# Antibody Fv substitutions against a DUF2007 domain-containing protein

The target is a DUF2007 domain-containing protein from Negativibacillus massiliensis.

Target sequence (residues cited without a prefix): MDLVLLCTVPDNFQAEIIVAAMKENNIPVHKRDLGNAGMLNLLRGNSSEGEEIYVPRQDFCKAQEIFQGMGF

Starting Fv (heavy chain H: and light chain L:, each numbered sequentially): VH: EVQLVESGGDLVKPGGSLKLSCAASGFTFSNHIMSWVRQTPDKRLEWVATINLEGDESYYPDTVKGRFTISRDNAKNTLYLQMSSLKSEDTAMYYCTRYGVLGPNLRFAIDYWGQGTSVTVSS VL: NIMMTQSPSSLAVSAGEKVTMNCKSSQSLSGNIFLRNNRAWYQQKPGQSPKLLIYWVSNRASGVPDRFTGSGSGTDFTLTISSVQTEDLAVYYCHQLLSFESNTFGGGTKLEIK

This is the structural model for those sequences.
Amino acid sequence: MDLVLLCTVPDNFQAEIIVAAMKENNIPVHKRDLGNAGMLNLLRGNSSEGEEIYVPRQDFCKAQEIFQGMGF
Amino acid sequence: EVQLVESGGDLVKPGGSLKLSCAASGFTFSNHIMSWVRQTPDKRLEWVATINLEGDESYYPDTVKGRFTISRDNAKNTLYLQMSSLKSEDTAMYYCTRYGVLGPNLRFAIDYWGQGTSVTVSS
Amino acid sequence: NIMMTQSPSSLAVSAGEKVTMNCKSSQSLSGNIFLRNNRAWYQQKPGQSPKLLIYWVSNRASGVPDRFTGSGSGTDFTLTISSVQTEDLAVYYCHQLLSFESNTFGGGTKLEIK
């Protein structure tokens, strides 16, 4: 298992949009709710109900290009 | 060609129940957030329910929360709306809608509507 | 919740005329800047379902003619048809989608061609 953090977003609505965009581009995606502080990644935005989006390492560069193109 | 075909609309009495279906074709159904939007007799549009890709999260306005349940079967490419405790105010044309991610910046919007199925709630 | 006030409720013009219709949100834009421009326009011709016309304030959906222009900022945004054609007879709805719960349509503008 080799998941890397792609991004952190402030709410589930934005997270679901990103998930839809990644899936349309055939990138597996894992969403994690930030109610669980102290997880094994670098936390950002943990003062609110936020979401973390993880992708396989092999897809990270493609996923990052897609995410940056969305302008979040 | 994207197609969304609603069915199950009927005349029901207040307090009754009804289940709507939406058959999807021409796209990868499991890649799209789906929703129901209704058009009341005065032609106003009102959002009714939204469901995520996996079907494990759903969202409703207060007007229908607790009475309506959106669900999906990704193996059958079908969206559902289970309606209960129906009121006269629920009388409308019910549209199945698809969300897309559009253009080079992948902007999120409803990009396709079905033909609608008519629900009438009256005594 | 956010209300969308759309004006005018109806208008009638001759083919070739310019029309402008407006949509105003009851809530000032604040919070999520990434979604403040998630504003769309839908066209519903008689006997048909709504169709996407404009998304993200000003982006024309595929196949939408250049005569349709969206614009706006803040709480106010506008659909303009530069030279109305007979096939533009429809009701036009604005739409705001800022969250799952802030998913609101305007009341519609009915466009008739004299």

All structures and binding effects described here come from computation, not from measurement.

## L:Leu97Arg

L:Leu97Arg, in CDR-L3, comes out far behind the starting design in the prediction. The leucine packs against the target's Phe13, whereas with arginine the complex cannot be modelled reliably. A long, charged side chain is probably a poor fit for this hydrophobic spot. The starting design remains the reference, the best so far on which each new design is built.

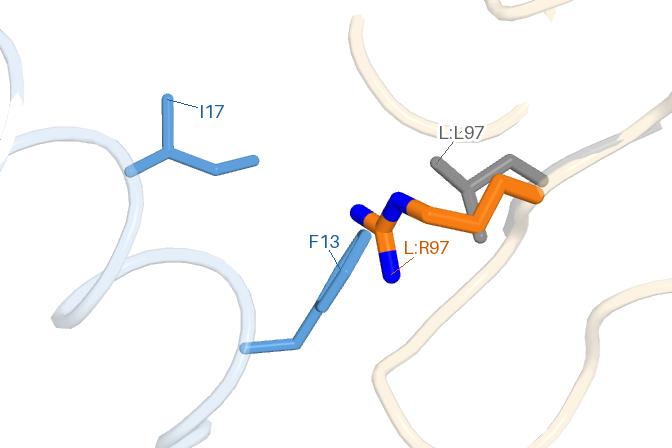
L:Leu97Arg overlaid on the earlier pose near target Phe13 and Ile17, with the old side chain gray, the new one orange and target residues blue. Dashes in these pictures mark polar contacts in a single prediction; the text counts only contacts that most of the models share.

## L:Phe34Tyr

With L:Phe34Tyr in CDR-L1, the design comes out ahead in the prediction. Phenylalanine lies against Gly71 and Phe72 at the target's C-terminus. Tyrosine keeps Phe72 and reaches Ile17 and Met70, while nearby L:Asn32 gains a hydrogen bond to Gln14. The added hydroxyl has no evident partner on the target, so any benefit may come from how the ring and its loop settle. This design becomes the reference.

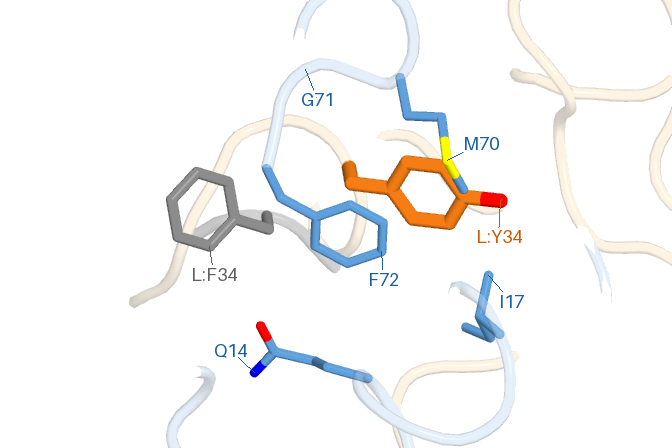
L:Phe34Tyr with target Gln14, Ile17, Met70, Gly71 and Phe72.

## H:Val101His

The CDR-H3 substitution H:Val101His comes out level with the reference. Valine packs on the target helix at Ala21 and Glu24. Histidine covers Ile17, Ala20 and Ala21 and hydrogen-bonds to the Ile17 backbone, but H:Leu106 loses Ala21. The cost of placing a polar ring on a nonpolar patch may cancel the wider coverage. Valine stays.

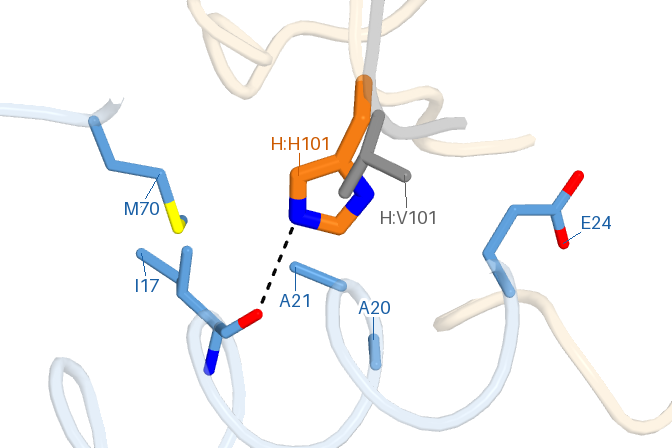
H:Val101His with target Ile17, Ala20, Ala21, Glu24 and Met70.

## H:Arg107Ser

The prediction puts H:Arg107Ser, also in CDR-H3, behind the reference. Arginine hydrogen-bonds to the backbone of target Met70 at the end of a helix, where exposed carbonyls suit a positively charged donor. Serine, probably too short to reach, makes no lasting contact. H:Asn105 also leaves Gly69, and a new backbone hydrogen bond between L:Tyr34 and Gly71 does not make up the difference. Arginine is kept.

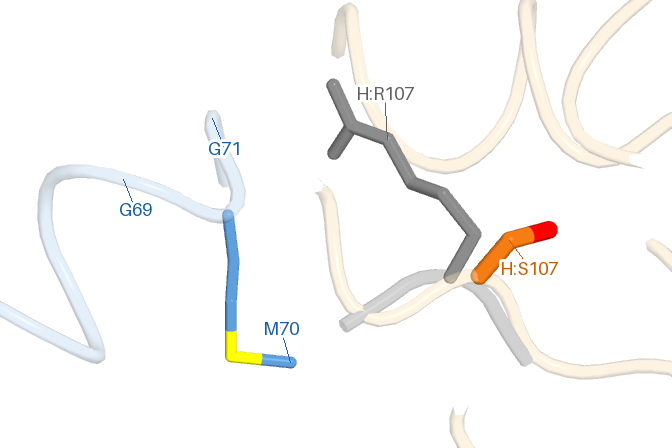
H:Arg107Ser with target Gly69, Met70 and Gly71.

## L:Phe100His

L:Phe100His in CDR-L3 falls behind in the prediction. Phenylalanine packs on target Phe13 and Glu16, and the smaller, more polar histidine holds only Phe13. H:Glu57 also loses its hydrogen bond to Asn12 and its salt bridge with Lys31, though it escapes the like charge of Glu16. The larger hydrophobic ring seems to support this edge of the interface, and it is retained.

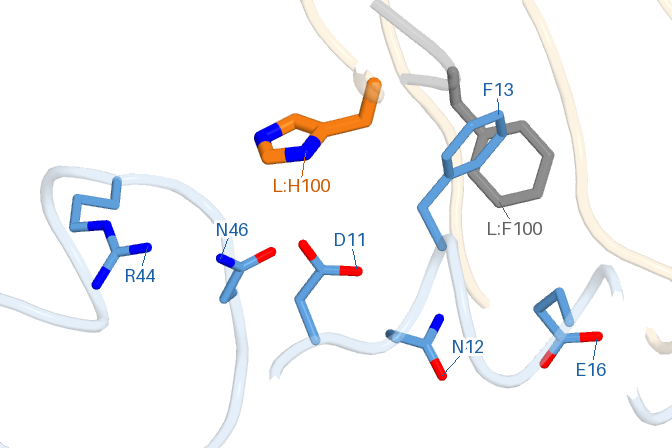
L:Phe100His with target Asp11, Asn12, Phe13, Glu16, Arg44 and Asn46.

## L:Leu98Ile and L:Ser99Phe

Together, L:Leu98Ile and L:Ser99Phe come out far behind in the prediction. Both CDR-L3 positions only graze target Phe13, before and after. Elsewhere, H:Val101 trades Glu24 for Ala20 and H:Asn105 leaves Gly69. These small changes do not explain so large a drop, and this design cannot separate the two substitutions. Neither is carried forward.

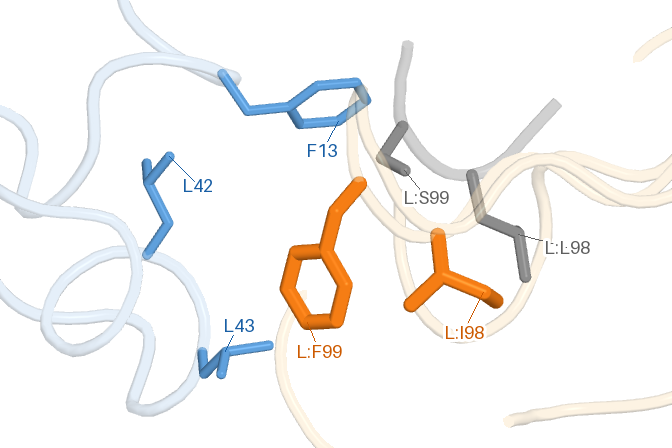
L:Leu98Ile and L:Ser99Phe with target Phe13, Leu42 and Leu43.

## H:Val101Phe

H:Val101Phe moves ahead of the reference in the prediction. Where valine touches Ala21 and Glu24, phenylalanine spreads over Ile17, Ala20 and Ala21. Alanines leave a flat, nonpolar helix face, and phenylalanine covers the same residues as histidine without its polarity, which may be why it fares better. L:Ser99 now packs on Phe13, although some packing by H:Leu53, H:Leu106 and H:Phe108 is lost. The reference now carries L:Tyr34 and H:Phe101.

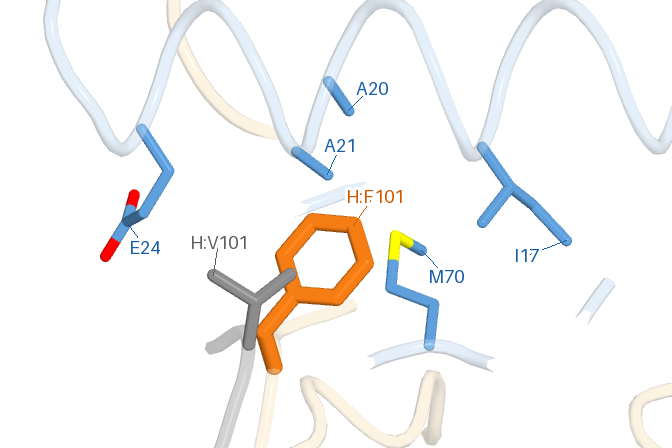
H:Val101Phe with target Ile17, Ala20, Ala21, Glu24 and Met70.

## L:Asn32Ile and L:Ser99Phe

Pairing L:Asn32Ile with L:Ser99Phe leaves the design behind in the prediction. Asparagine, in CDR-L1, hydrogen-bonds to target Gln14 and packs on Phe72; isoleucine cannot form that side-chain bond and keeps no stable contact. L:Phe99 merely brushes Asp11, Phe13 and Gln14, where serine packs on Phe13. The heavy chain gains some packing, but L:Leu35 loses Phe13 and L:Phe100 loses Glu16. Either substitution could be responsible, and both are dropped.

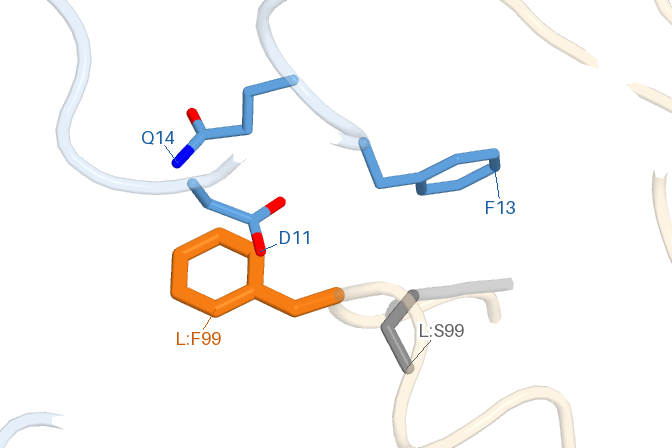
L:Ser99Phe from the paired design, with target Asp11, Phe13 and Gln14.

## L:Ser99Phe

On its own, L:Ser99Phe comes out behind in the prediction. Serine fits against target Phe13, while phenylalanine rests on the charged Asp11, a poor partner for a hydrophobic ring. There may be little room beside Phe13 at this position. This substitution could account for the setback of the preceding pair, so the separate effect of L:Asn32Ile remains unknown. Serine stays.

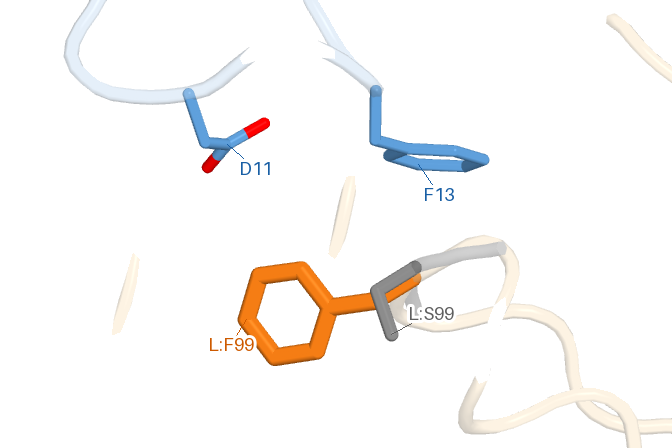
L:Ser99Phe with target Asp11 and Phe13.

## H:Asn31Phe and H:Glu54Gln

The design with H:Asn31Phe in CDR-H1 and H:Glu54Gln in CDR-H2 lands far behind in the prediction. In the reference, asparagine lightly touches target Ala20 and Lys23, and glutamate forms a salt bridge with Lys23. Neither replacement holds a contact, and the Fv shifts on the target. Losing the charge pair is a plausible cause, but so is the added bulk at H:31. The reference is unchanged.

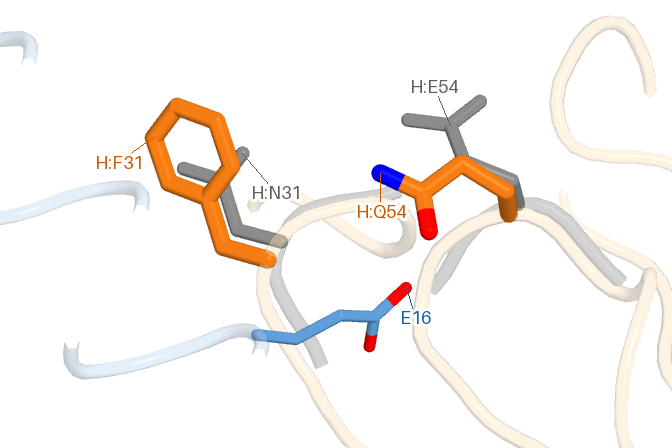
H:Asn31Phe and H:Glu54Gln with target Glu16, the old binder overlaid on the new pose.

## L:Tyr34Phe

Reverting with L:Tyr34Phe comes out about even in the prediction. Tyrosine packs on Ile17, Met70 and Phe72; phenylalanine exchanges Met70 for Phe13 and makes a backbone hydrogen bond with Gly71. Neighbours rearrange too: L:Ile33 bonds to the Gly71 backbone, H:Phe101 takes over Met70 from H:Leu106, and L:Leu35 loses Phe13 and Gln14. Tyrosine's earlier advantage therefore seems to depend on its surroundings, which now include H:Phe101. The reference keeps tyrosine.

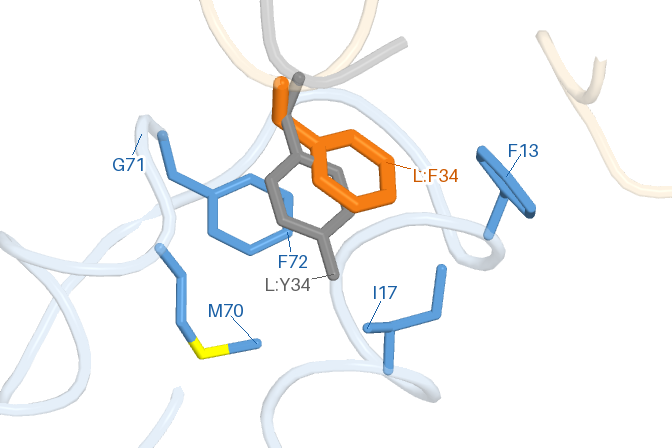
L:Tyr34Phe with target Phe13, Ile17, Met70, Gly71 and Phe72.

## L:Glu101Trp

L:Glu101Trp in CDR-L3 makes little difference to the prediction. Glutamate only skims target Asn46, tryptophan finds no lasting partner, and L:Ser99 slips off Phe13. The position appears to lie outside the main interface, where a large aromatic side chain has nothing to cover. The substitution is not kept.

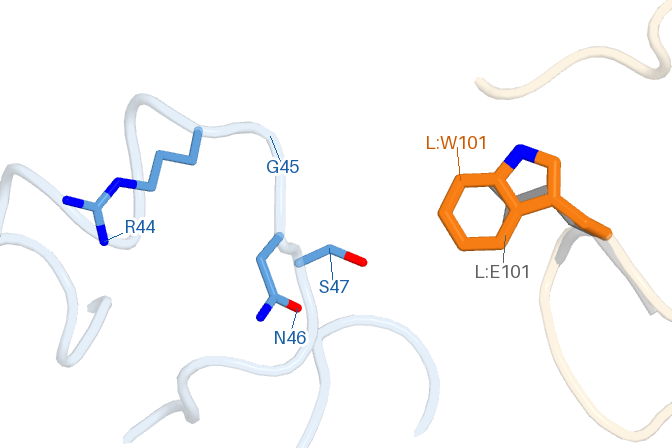
L:Glu101Trp with target Arg44, Gly45, Asn46 and Ser47.

## H:Leu53Asp

H:Leu53Asp in CDR-H2 drops far behind the reference in the prediction. Leucine packs on target Ala20 and Lys23. Aspartate forms a salt bridge with Lys23 but also sits near the negatively charged Glu16, and the pose moves. Lost hydrophobic packing and charge repulsion probably outweigh the new ion pair, so leucine stays.

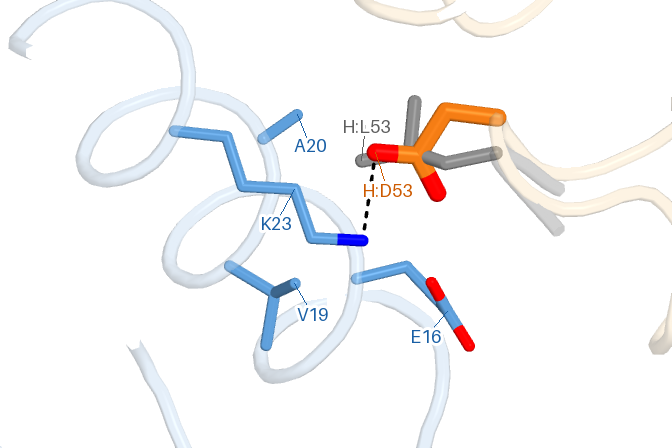
H:Leu53Asp with target Glu16, Val19, Ala20 and Lys23.

## H:Asn52Thr and H:Phe101Leu

Combining H:Asn52Thr with H:Phe101Leu brings the design out ahead in the prediction. In CDR-H2, threonine still packs on target Glu16 but lacks asparagine's hydrogen bond to it. The backbone of H:Leu53 now bonds to Glu16 instead, and that leucine gains packing on Glu16 and Val19. H:Leu101 keeps Ala20 and Ala21 while giving up Ile17, and L:Ser99 loses Phe13. CDR-H2 may sit more snugly on the helix, but neither substitution can be credited alone. Both enter the reference.

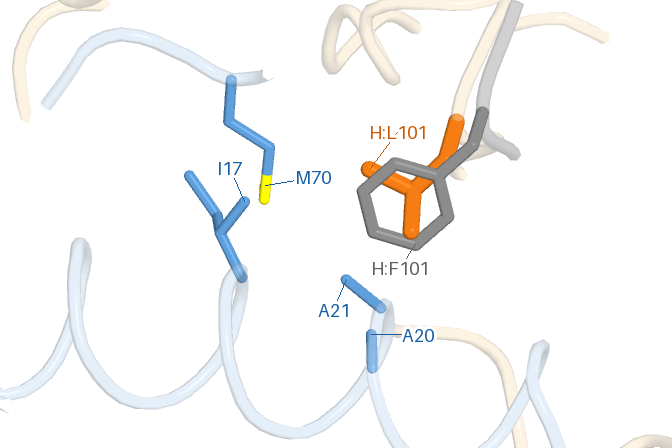
H:Phe101Leu with target Ile17, Ala20, Ala21 and Met70.

## L:Leu98Tyr

With L:Leu98Tyr, the prediction is essentially unchanged. Leucine and tyrosine alike make only glancing contact with target Phe13, so the larger ring adds no useful packing. This position seems to contribute little directly to the interface, and it remains leucine.

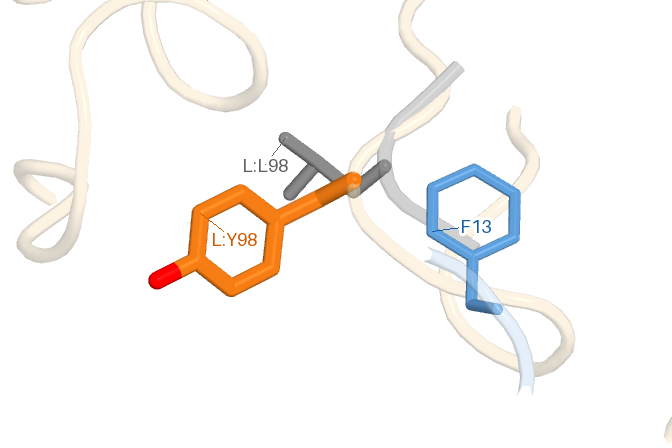
L:Leu98Tyr with target Phe13.

## H:Asn105Tyr

H:Asn105Tyr in CDR-H3 comes out neither ahead nor behind. Asparagine brushes target Gly69 and Met70, while tyrosine packs on Gly69. A ring can lie flat over a glycine, but this small contact at the rim apparently adds little. Asparagine is retained.

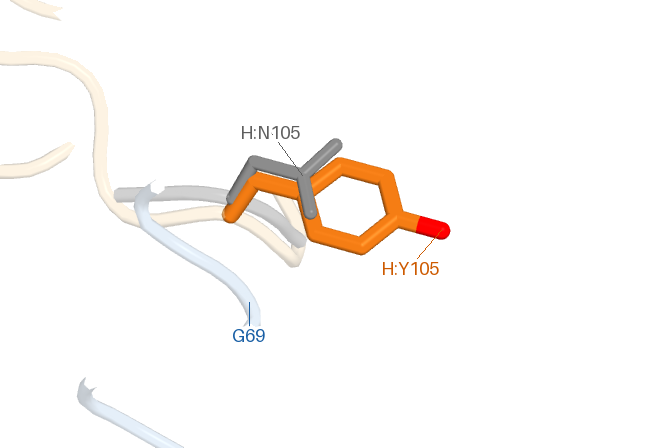
H:Asn105Tyr with target Gly69.

## L:Leu97Tyr

The prediction places L:Leu97Tyr on a par with the reference. Leucine packs on target Phe13, and tyrosine makes only slight contact with it. Close packing here thus seems dispensable, which suggests that arginine's earlier setback owes more to its charge or shape than to the loss of leucine. The reference keeps leucine.

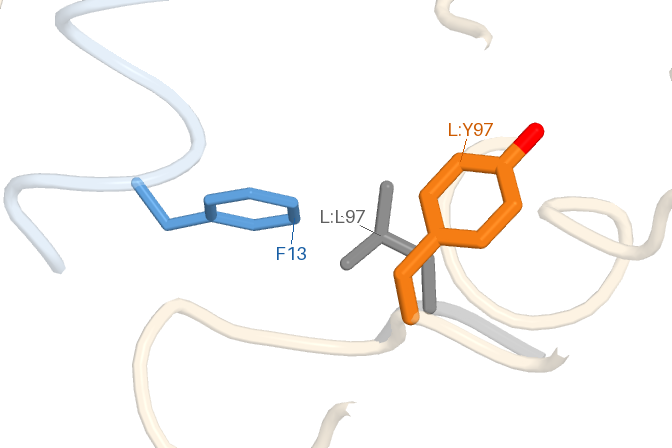
L:Leu97Tyr with target Phe13.

## H:Leu101Tyr

H:Leu101Tyr comes out far behind in the prediction. Tyrosine packs on Ala20 and Ala21 as leucine does, and adds a hydrogen bond to the Ile17 backbone. H:Ser30 gains a backbone hydrogen bond to Lys23, while H:Leu53 loses packing on Glu16 and L:Phe100 on Asn12. The contacts do not fully explain the size of the drop. Since phenylalanine does well here in an earlier reference, the hydroxyl may be hard to accommodate, though the change at H:52 could also matter. Leucine stays.

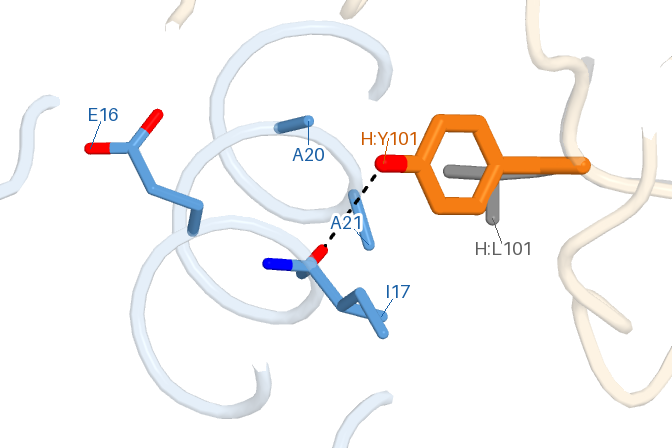
H:Leu101Tyr with target Glu16, Ile17, Ala20 and Ala21.

## The resulting design

The best design overall differs from the start by L:Phe34Tyr, H:Asn52Thr and H:Val101Leu. It comes out far ahead of the starting Fv in the prediction, and its interface is modelled with confidence.

Final sequence: VH: EVQLVESGGDLVKPGGSLKLSCAASGFTFSNHIMSWVRQTPDKRLEWVATITLEGDESYYPDTVKGRFTISRDNAKNTLYLQMSSLKSEDTAMYYCTRYGLLGPNLRFAIDYWGQGTSVTVSS VL: NIMMTQSPSSLAVSAGEKVTMNCKSSQSLSGNIYLRNNRAWYQQKPGQSPKLLIYWVSNRASGVPDRFTGSGSGTDFTLTISSVQTEDLAVYYCHQLLSFESNTFGGGTKLEIK

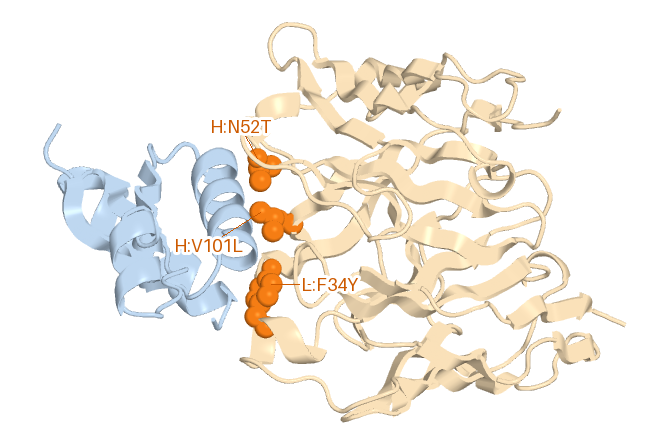
The final complex, with the target pale blue, the binder pale orange and the side chains that differ from the start as orange spheres.

## What the predictions favor against this target

The predictions favor hydrophobic coverage of the target helix that carries Phe13, Ile17, Ala20 and Ala21. H:Phe108, L:Leu35, L:Leu97 and L:Phe100 gather around Phe13, with phenylalanine preferred to histidine at L:100 and an uncharged residue preferred to arginine at L:97. The alanine patch suits leucine at H:53 and a nonpolar residue at H:101, either phenylalanine or, alongside H:Thr52, leucine. Near the C-terminal Met70 and Phe72, L:34 takes an aromatic ring, with tyrosine matching or exceeding phenylalanine.

Polar contacts surround this core. Arginine at H:107, bonded to the Met70 backbone, is favored over serine. The H:Glu54 salt bridge to Lys23 and the L:Asn32 hydrogen bond to Gln14 are reasonable to preserve, although neither residue is tested alone.

The predictions argue against aspartate at H:53 beside Glu16, tyrosine at H:101 and phenylalanine in place of the small L:Ser99. A new hydrogen bond or salt bridge brings no predicted gain where it puts a polar group on the alanine patch, and larger rings at the peripheral L:98, L:101 and H:105 make little difference.